Engineer: The target is an HTH luxR-type domain-containing protein from an unclassified Rhizobium.

Target sequence: MPRDDLCPISKRNLEVINWLSHGKSAAETAEIMGISRFTVHRHIRTAMDRLGTSKAVSVVARALREGWIQ

Starting nanobody, numbered sequentially along the chain: DVQLVESGGGLVHPGGSLRLSCAASGRTSSIENMGWFRQAPGKDREFVAAILLILDDPYYADSVQGRFTISRDNDKNSVYLQMNSLKPEDTAVYYCAASRDPVDGRTPSEYDYWGRGTQVTVSS

In silico complex, binder last:
């Protein structure tokens, strides 16, 4: 049963989260995705706001627990 | 509202070091970027260094790369600028700045809050 209709954060937010979960820095993630490092941070802030958390690591942990990323 | 207070400025000989501090108080939970700018007499404020707070992601002007280090203290909402190998051209008033948005952070107009500045003088 797919869970993307239950995911409260965007596909682009999840892309950033996925790279961070594999140990990439904000700068490395930005380079990989072809965006600025401040855009990477905006994606994380948006995800944090949507998930009601103040920590980036909690966003990553939640995404793994929910199966939104691997 | 947010208040920023700089400290740590002074007079130092070329090749010396100084550590600047910026203490943030007030509604600090909304701050996404903190940075340092400097202004020499008769010149525009120029970017020195900034840190994106969510991931502790620092970046620097080319002129200070390798000599200056920006860092933060999670417990005190404070940002530090360790300045090593100081040169006379580093002489300026140094300003702490903060922004509510995750911005590029290299342009003064991108920052919402400013400190009063601290003087750094590098001279023989």
């Amino acid at each position: 049963m797919p869970r993307d209709d239950l995911c409260p954060i965007s596909k682009r937010n999840l892309e950033v989260i996925n790279w961070l979960s594999h140990g990439k820095s904000a700068a490395e993630t930005a380079e990989i995705m072809g965006i600025s490092r401040f855009t990477v941070h905006r994606h994380i802030r948006t995800a944090m706001d949507r998930l009601g958390t103040s920590k980036a690591v909690s966003v990553v942990a939640r995404a793994l627990r929910e199966g939104w990323i691997q | 509202d947010v208040q920023l207070v700089e400290s740590g400025g002074g007079l130092v000989h070329p090749g010396g070091s100084l550590r600047l501090s910026c203490a943030a108080s007030g509604r600090t939970s909304s701050i996404e970027n903190m940075g340092w700018f400097r202004q020499a007499p008769g010149k525009d404020r120029e970017f020195v260094a900034a840190i994106l707070l969510i991931l502790d992601d620092p970046y620097y002007a080319d002129s200070v790369q390798g000599r200056f280090t920006i860092s933060r203290d999670n417990d005190k909402n404070s940002v530090y600028l360790q300045m090593n190998s100081l040169k006379p051209e580093d002489t300026a008033v140094y300003y702490c700045a903060a922004s509510r948005d995750p911005v590029d952070g290299r342009t003064p107009s991108e920052y919402d809050y400013w400190g009063r500045g601290t003087q750094v003088t590098v001279s023989s």

Analyst: All structures and binding effects here are a model's predictions, with no assay behind them.

Engineer: What does Y59F do? The binder's Tyr59, in CDR2, only grazes the target's Arg37.

Analyst: The predicted effect is neutral, so Tyr59 stays. Phe59 and the binder's Leu52 both settle against the target's Phe38, but to no net benefit. The hydroxyl seems dispensable.

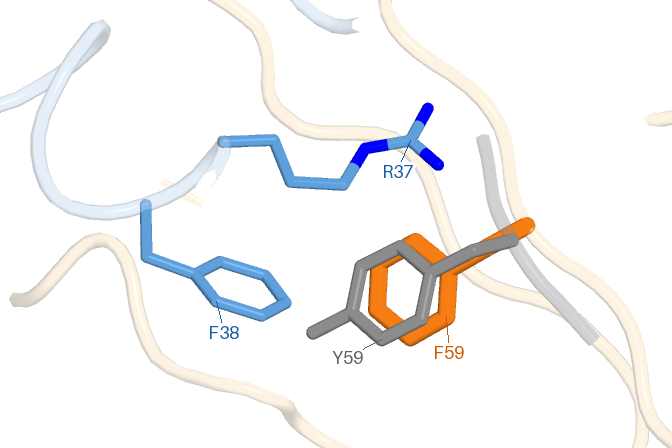
Y59F near the target's Arg37 and Phe38, with the old side chain gray, the new one orange and target residues blue. Only one of the repeated predictions is pictured each time, with dashes for its possible hydrogen bonds; the discussion ignores those that don't recur across predictions.

Engineer: And L55Y? Leu55, also in CDR2, rests against the target's Leu20, Ala26 and His41.

Analyst: The predicted effect is negative, and the model cannot place the binder reliably. A long, polar-tipped ring may fit this largely nonpolar patch poorly.

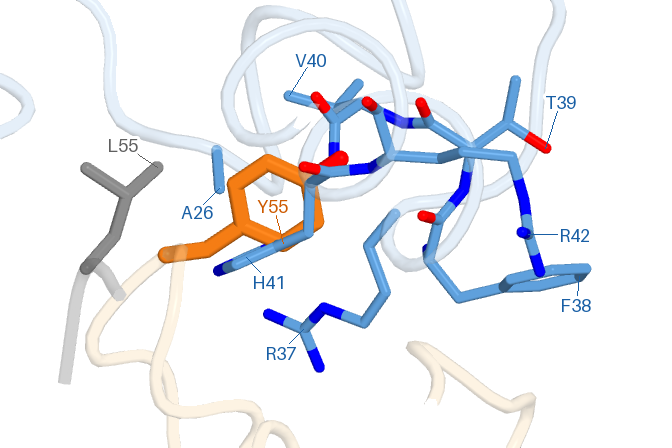
L55Y overlaid on the earlier pose, near target residues including Ala26 and His41.

Engineer: In CDR3, Asp104 brushes the target's Phe38. What about D104M?

Analyst: It has a negative predicted effect and leaves the binding pose uncertain. A nearby aromatic ring does not seem to guarantee a home for a hydrophobic side chain.

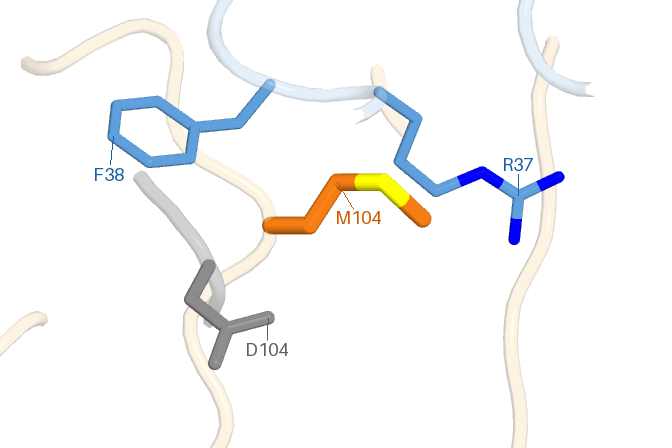
D104M overlaid on the earlier pose, with the target's Arg37 and Phe38.

Engineer: How does D104L compare, replacing the same light touch on Phe38?

Analyst: The predicted effect is again negative, with no dependable pose. This loop position may prefer a small polar residue.

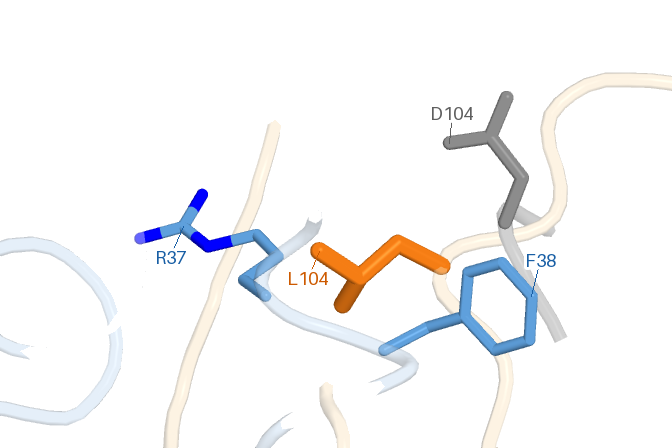
D104L overlaid on the earlier pose, beside the target's Arg37 and Phe38.

Engineer: CDR2's Asp57 lies against the target's Ala26 and His41 and forms a salt bridge with Arg37. What happens with D57E?

Analyst: Its predicted effect is negative, and the complex is no longer modelled convincingly. Glutamate keeps the charge, so its extra carbon probably misplaces the carboxylate.

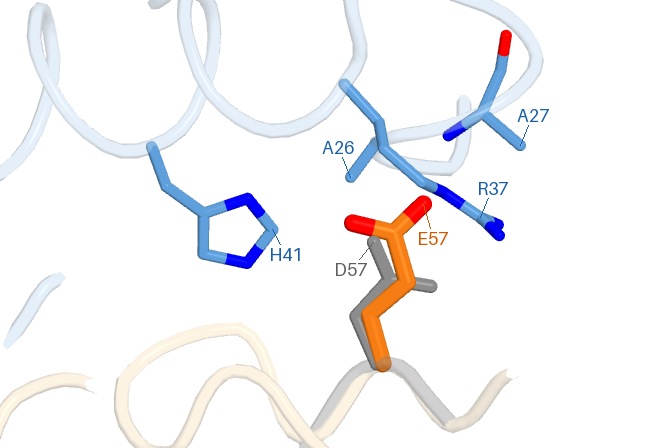
D57E overlaid on the earlier pose, with the target's Ala26, Arg37 and His41.

Engineer: What about E32D? Glu32, in CDR1, lies along the target's Arg45 and pairs with its charge.

Analyst: The predicted effect is large and positive, making this the running best. Asp32 keeps the salt bridge without the packing. The binder's Ile54 gains the target's His41 and Ile44, and Leu52 gains Phe38. The shorter acid may let CDR2 seat more closely.

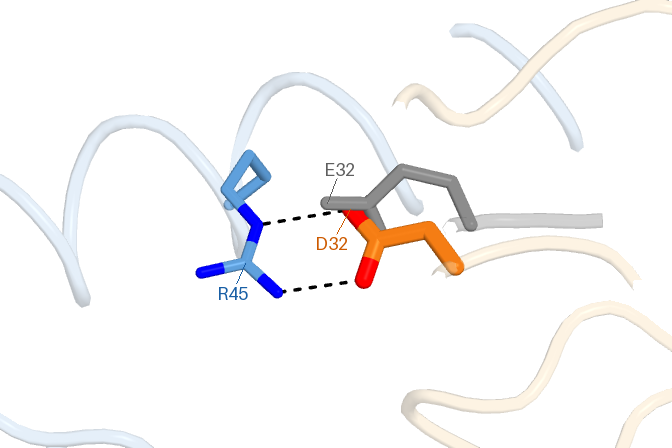
E32D beside the target's Arg45.

Engineer: Take D32Y/L55I/D104E. Asp32 bridges to the target's Arg45, Leu55 now touches Leu20, Ala26, His41 and Ile44, and Asp104 leans on Phe38.

Analyst: Together they have a large negative predicted effect, and no trustworthy pose emerges. Tyrosine cannot form the salt bridge, a plausible cost, but the three mutations cannot be separated here.

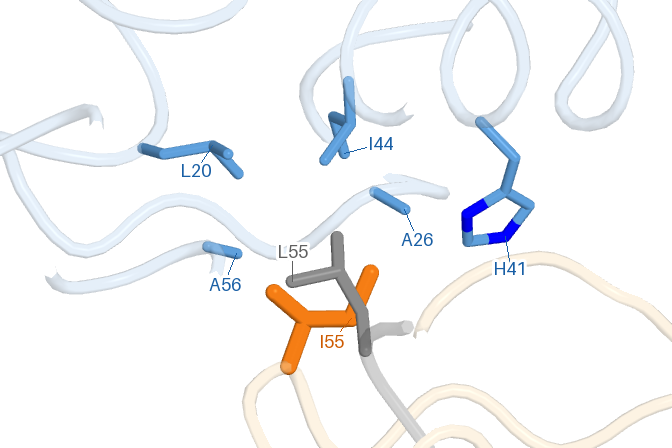
L55I among the target's Leu20, Ala26, His41, Ile44 and Ala56.

Engineer: In the running best, Tyr59 sits against the target's Phe38. What does Y59Q do?

Analyst: The predicted effect is strongly negative. Gln59 merely skims the target's Arg37, and the binder's Leu55 loses Ile44. A polar amide is probably a poor cover for Phe38.

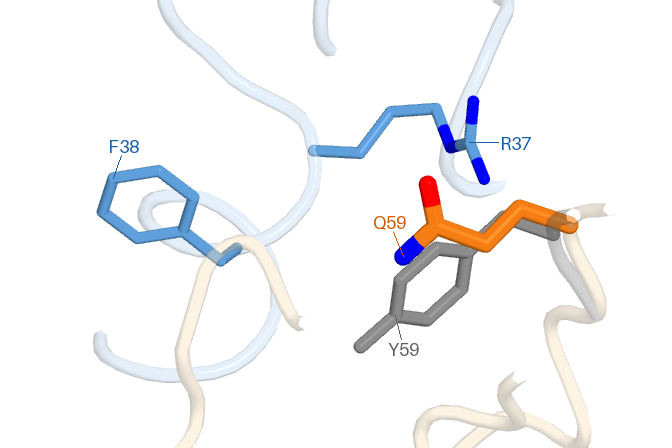
Y59Q with the target's Arg37 and Phe38.

Engineer: And S30D/Y59M/D104F? Ser30, in CDR1, has no lasting target contact, while Tyr59 and Asp104 both meet Phe38.

Analyst: This set's predicted effect is large and negative, with the binder's placement uncertain. Phe104 fits the earlier trouble with hydrophobic residues there, though any of the three could be responsible.

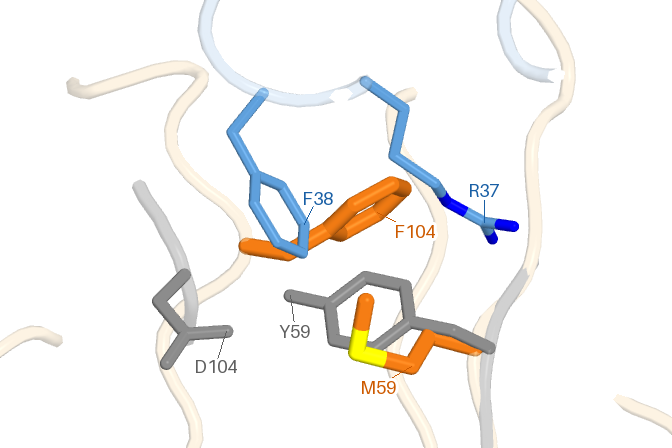
Y59M and D104F overlaid on the earlier pose, near the target's Arg37 and Phe38.

Engineer: The backbone of CDR2's Pro58 hydrogen-bonds to the target's Arg37. What about P58A?

Analyst: The predicted effect is negative. Ala58 keeps that bond, so the contacts don't explain it. Proline's rigidity may help hold the loop's shape.

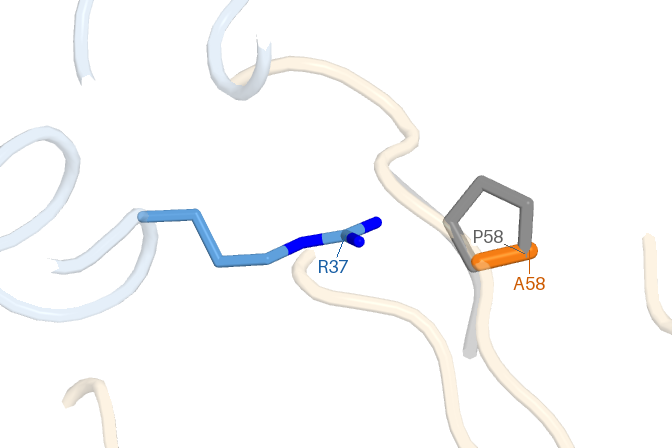
P58A beside the target's Arg37.

Engineer: How does N33L/S99A/D104N fare? Neither Asn33 nor Ser99 touches the target consistently, and Asp104 rests on Phe38.

Analyst: The predicted effect is positive, and all three join the running best. Leu33 and Ala99 also lack stable target contacts, while Asn104 just brushes Phe38. The binder's Pro102 trades the target's His41 for Phe38, Asp57 gains Ala26, and Leu55 loses Ile44. The loops may settle differently, but no single mutation can take the credit.

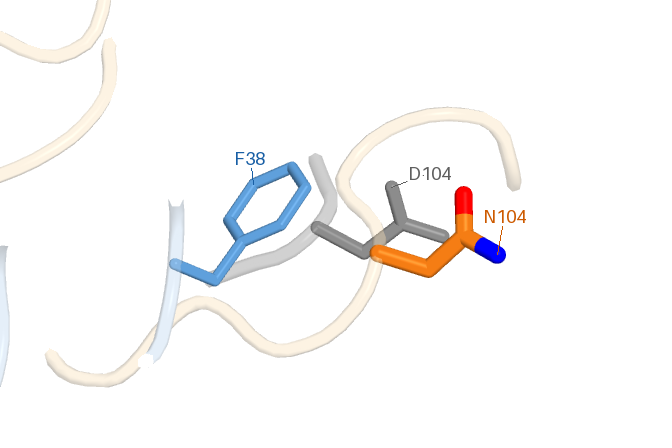
D104N next to the target's Phe38.

Engineer: Val103, in CDR3, lightly touches the target's Phe38 and Arg42. What does V103T change?

Analyst: The predicted effect is negligible, and Val103 stays. The similarly shaped threonine makes the same faint contacts, suggesting that polarity matters little here.

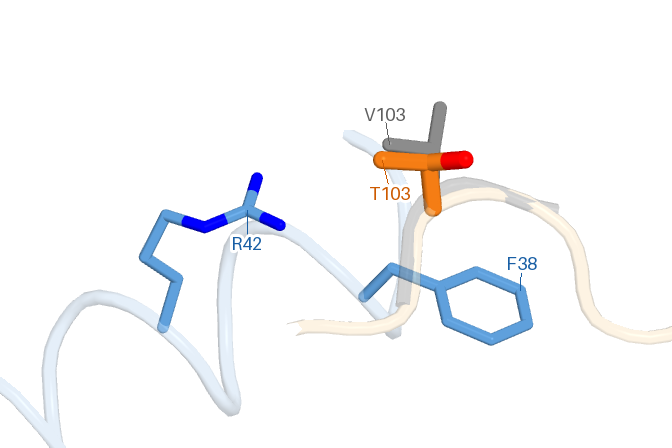
V103T with the target's Phe38 and Arg42.

Engineer: What about Y59P, with Tyr59 still against the target's Phe38?

Analyst: That has a large negative predicted effect. Pro59 hardly reaches Phe38, although the binder's Leu33 now contacts it. Proline probably covers too little of the ring and may distort the backbone.

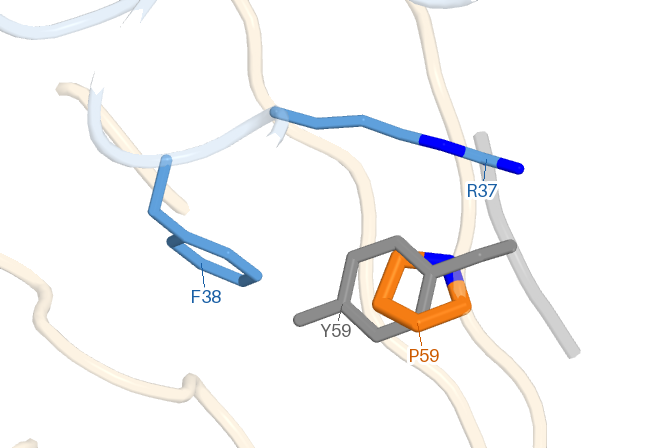
Y59P near the target's Arg37 and Phe38.

Engineer: And Y59L, replacing that same tyrosine on Phe38?

Analyst: Here the predicted effect is positive, so Leu59 enters the running best. It keeps the Phe38 contact, the binder's Leu55 regains the target's Ile44, and Asp57 shifts its packing from Ala26 to Arg37. Leucine may cover the ring while giving its neighbors more room than an aromatic does.

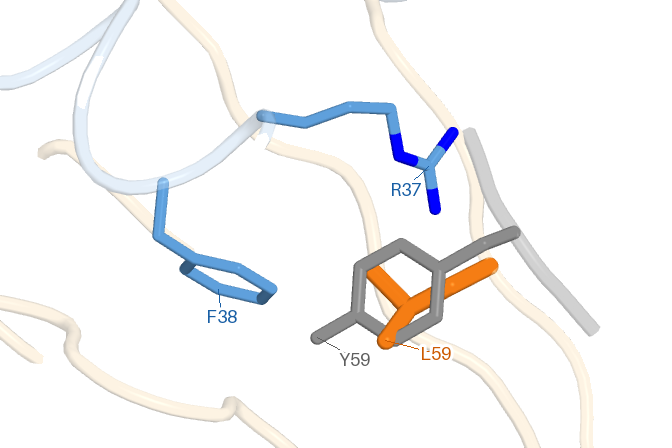
Y59L beside the target's Arg37 and Phe38.

Engineer: Ser29, in CDR1, grazes the target's Arg45. What does S29W do?

Analyst: Its predicted effect is neutral, so it isn't kept. Trp29 finds no regular target contact, though the binder's Asp57 regains Ala26. The added bulk presumably lies outside the interface.

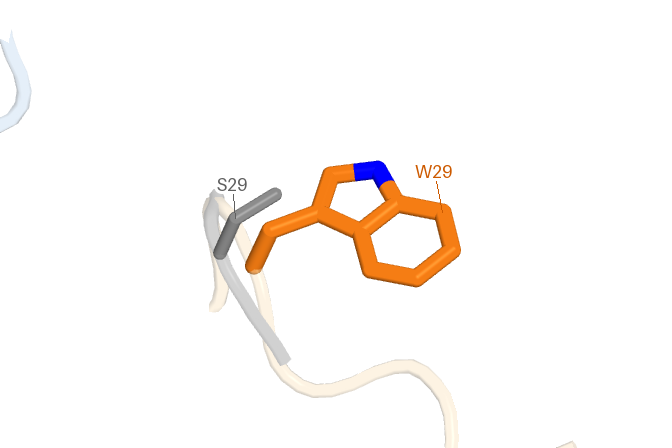
S29W, with no target residue close enough to draw.

Engineer: What about L55I alone? Leu55 contacts the target's Leu20, Ala26, His41 and Ile44.

Analyst: The predicted effect is negative. Ile55 loses Leu20 and Ile44, and the binder's Asp57 loses His41. The binder's Asp32 picks up His41 and its Asp101 forms a salt bridge with Arg42, apparently without compensating. Branching nearer the backbone likely shortens the reach into this patch.

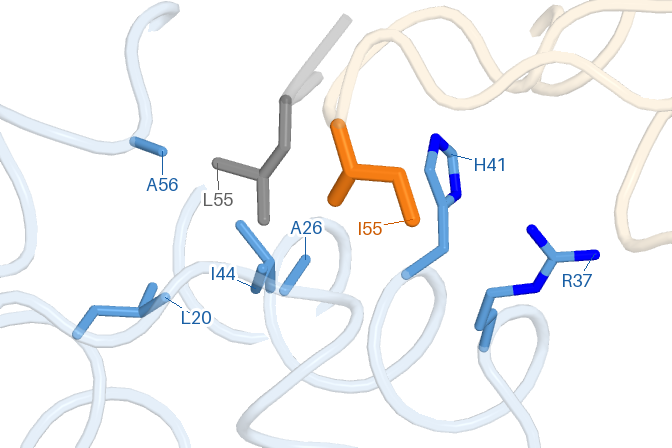
L55I with target residues including Leu20, Ala26, His41 and Ile44.

Engineer: Asp57 lies against the target's Arg37 and His41 and pairs with Arg37's charge. How about D57R?

Analyst: The predicted effect is strongly negative, and the model finds no reliable pose. A long positive side chain facing Arg37 probably turns attraction into repulsion.

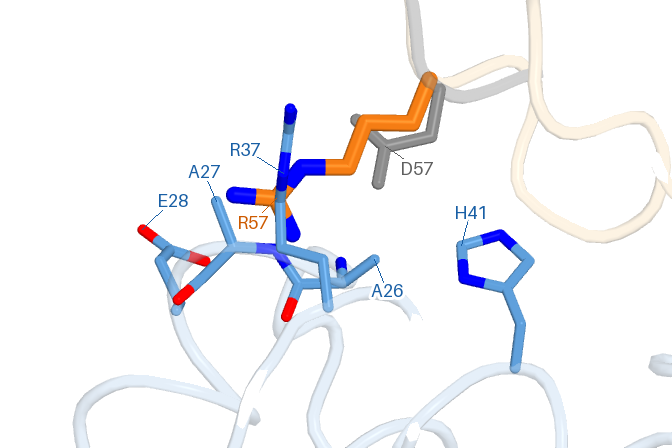
D57R overlaid on the earlier pose, near target residues including Arg37 and His41.

Engineer: And L55F, where leucine meets the target's Leu20, Ala26, His41 and Ile44?

Analyst: It has a negative predicted effect. Phe55 keeps all four and adds the target's Ala56, but the binder's Ile54 loses Ile44. The ring may crowd its neighbor. With tyrosine and isoleucine also unfavorable, leucine's particular shape seems to matter.

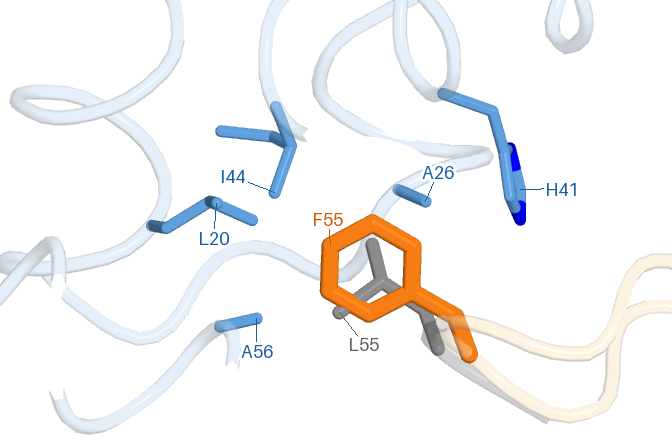
L55F among the target's Leu20, Ala26, His41, Ile44 and Ala56.

Engineer: Which design comes out best overall?

Analyst: The one carrying E32D/N33L/Y59L/S99A/D104N. Its predicted effect relative to the start is large and positive, and its interface is modelled with confidence.

Final sequence: DVQLVESGGGLVHPGGSLRLSCAASGRTSSIDLMGWFRQAPGKDREFVAAILLILDDPLYADSVQGRFTISRDNDKNSVYLQMNSLKPEDTAVYYCAAARDPVNGRTPSEYDYWGRGTQVTVSS

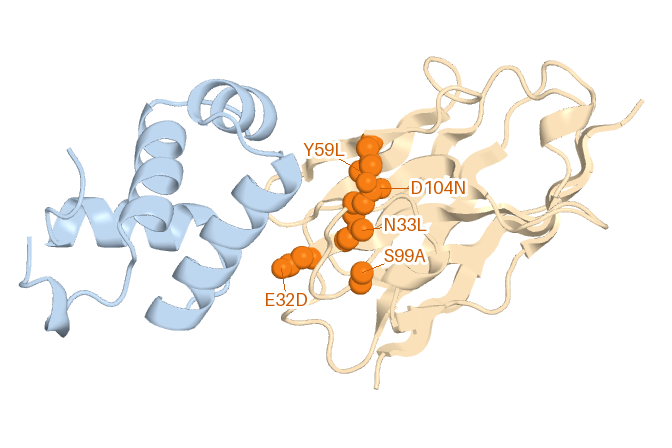
The final complex, with the target pale blue, the binder pale orange and side chains that differ from the start as orange spheres.

Engineer: What does this target want from a binder?

Analyst: The predictions favor aliphatic side chains on its helical surface, flanked by short acids facing its arginines. CDR2 carries most of the interface. The binder's Leu52 meets the target's Phe38 and His41, Ile54 covers His41, Ile44, Arg45 and Met48, and Leu55 reaches Leu20, Ala26, His41 and Ile44. The binder's Leu59 and Pro102 also cover Phe38. Its Asp32 pairs with the target's Arg45 and its Asp57 with Arg37, with aspartate preferred to glutamate at both. Proline is preferred to alanine at binder position 58, whose backbone also bonds to Arg37.

On the binder, the predictions argue against aromatics or isoleucine at 55, arginine at 57, glutamine or proline at 59, and methionine or leucine at 104. The mutations tried at 29 and 103 make little difference. A well-fitting side chain appears to count for more than added bulk or an extra contact.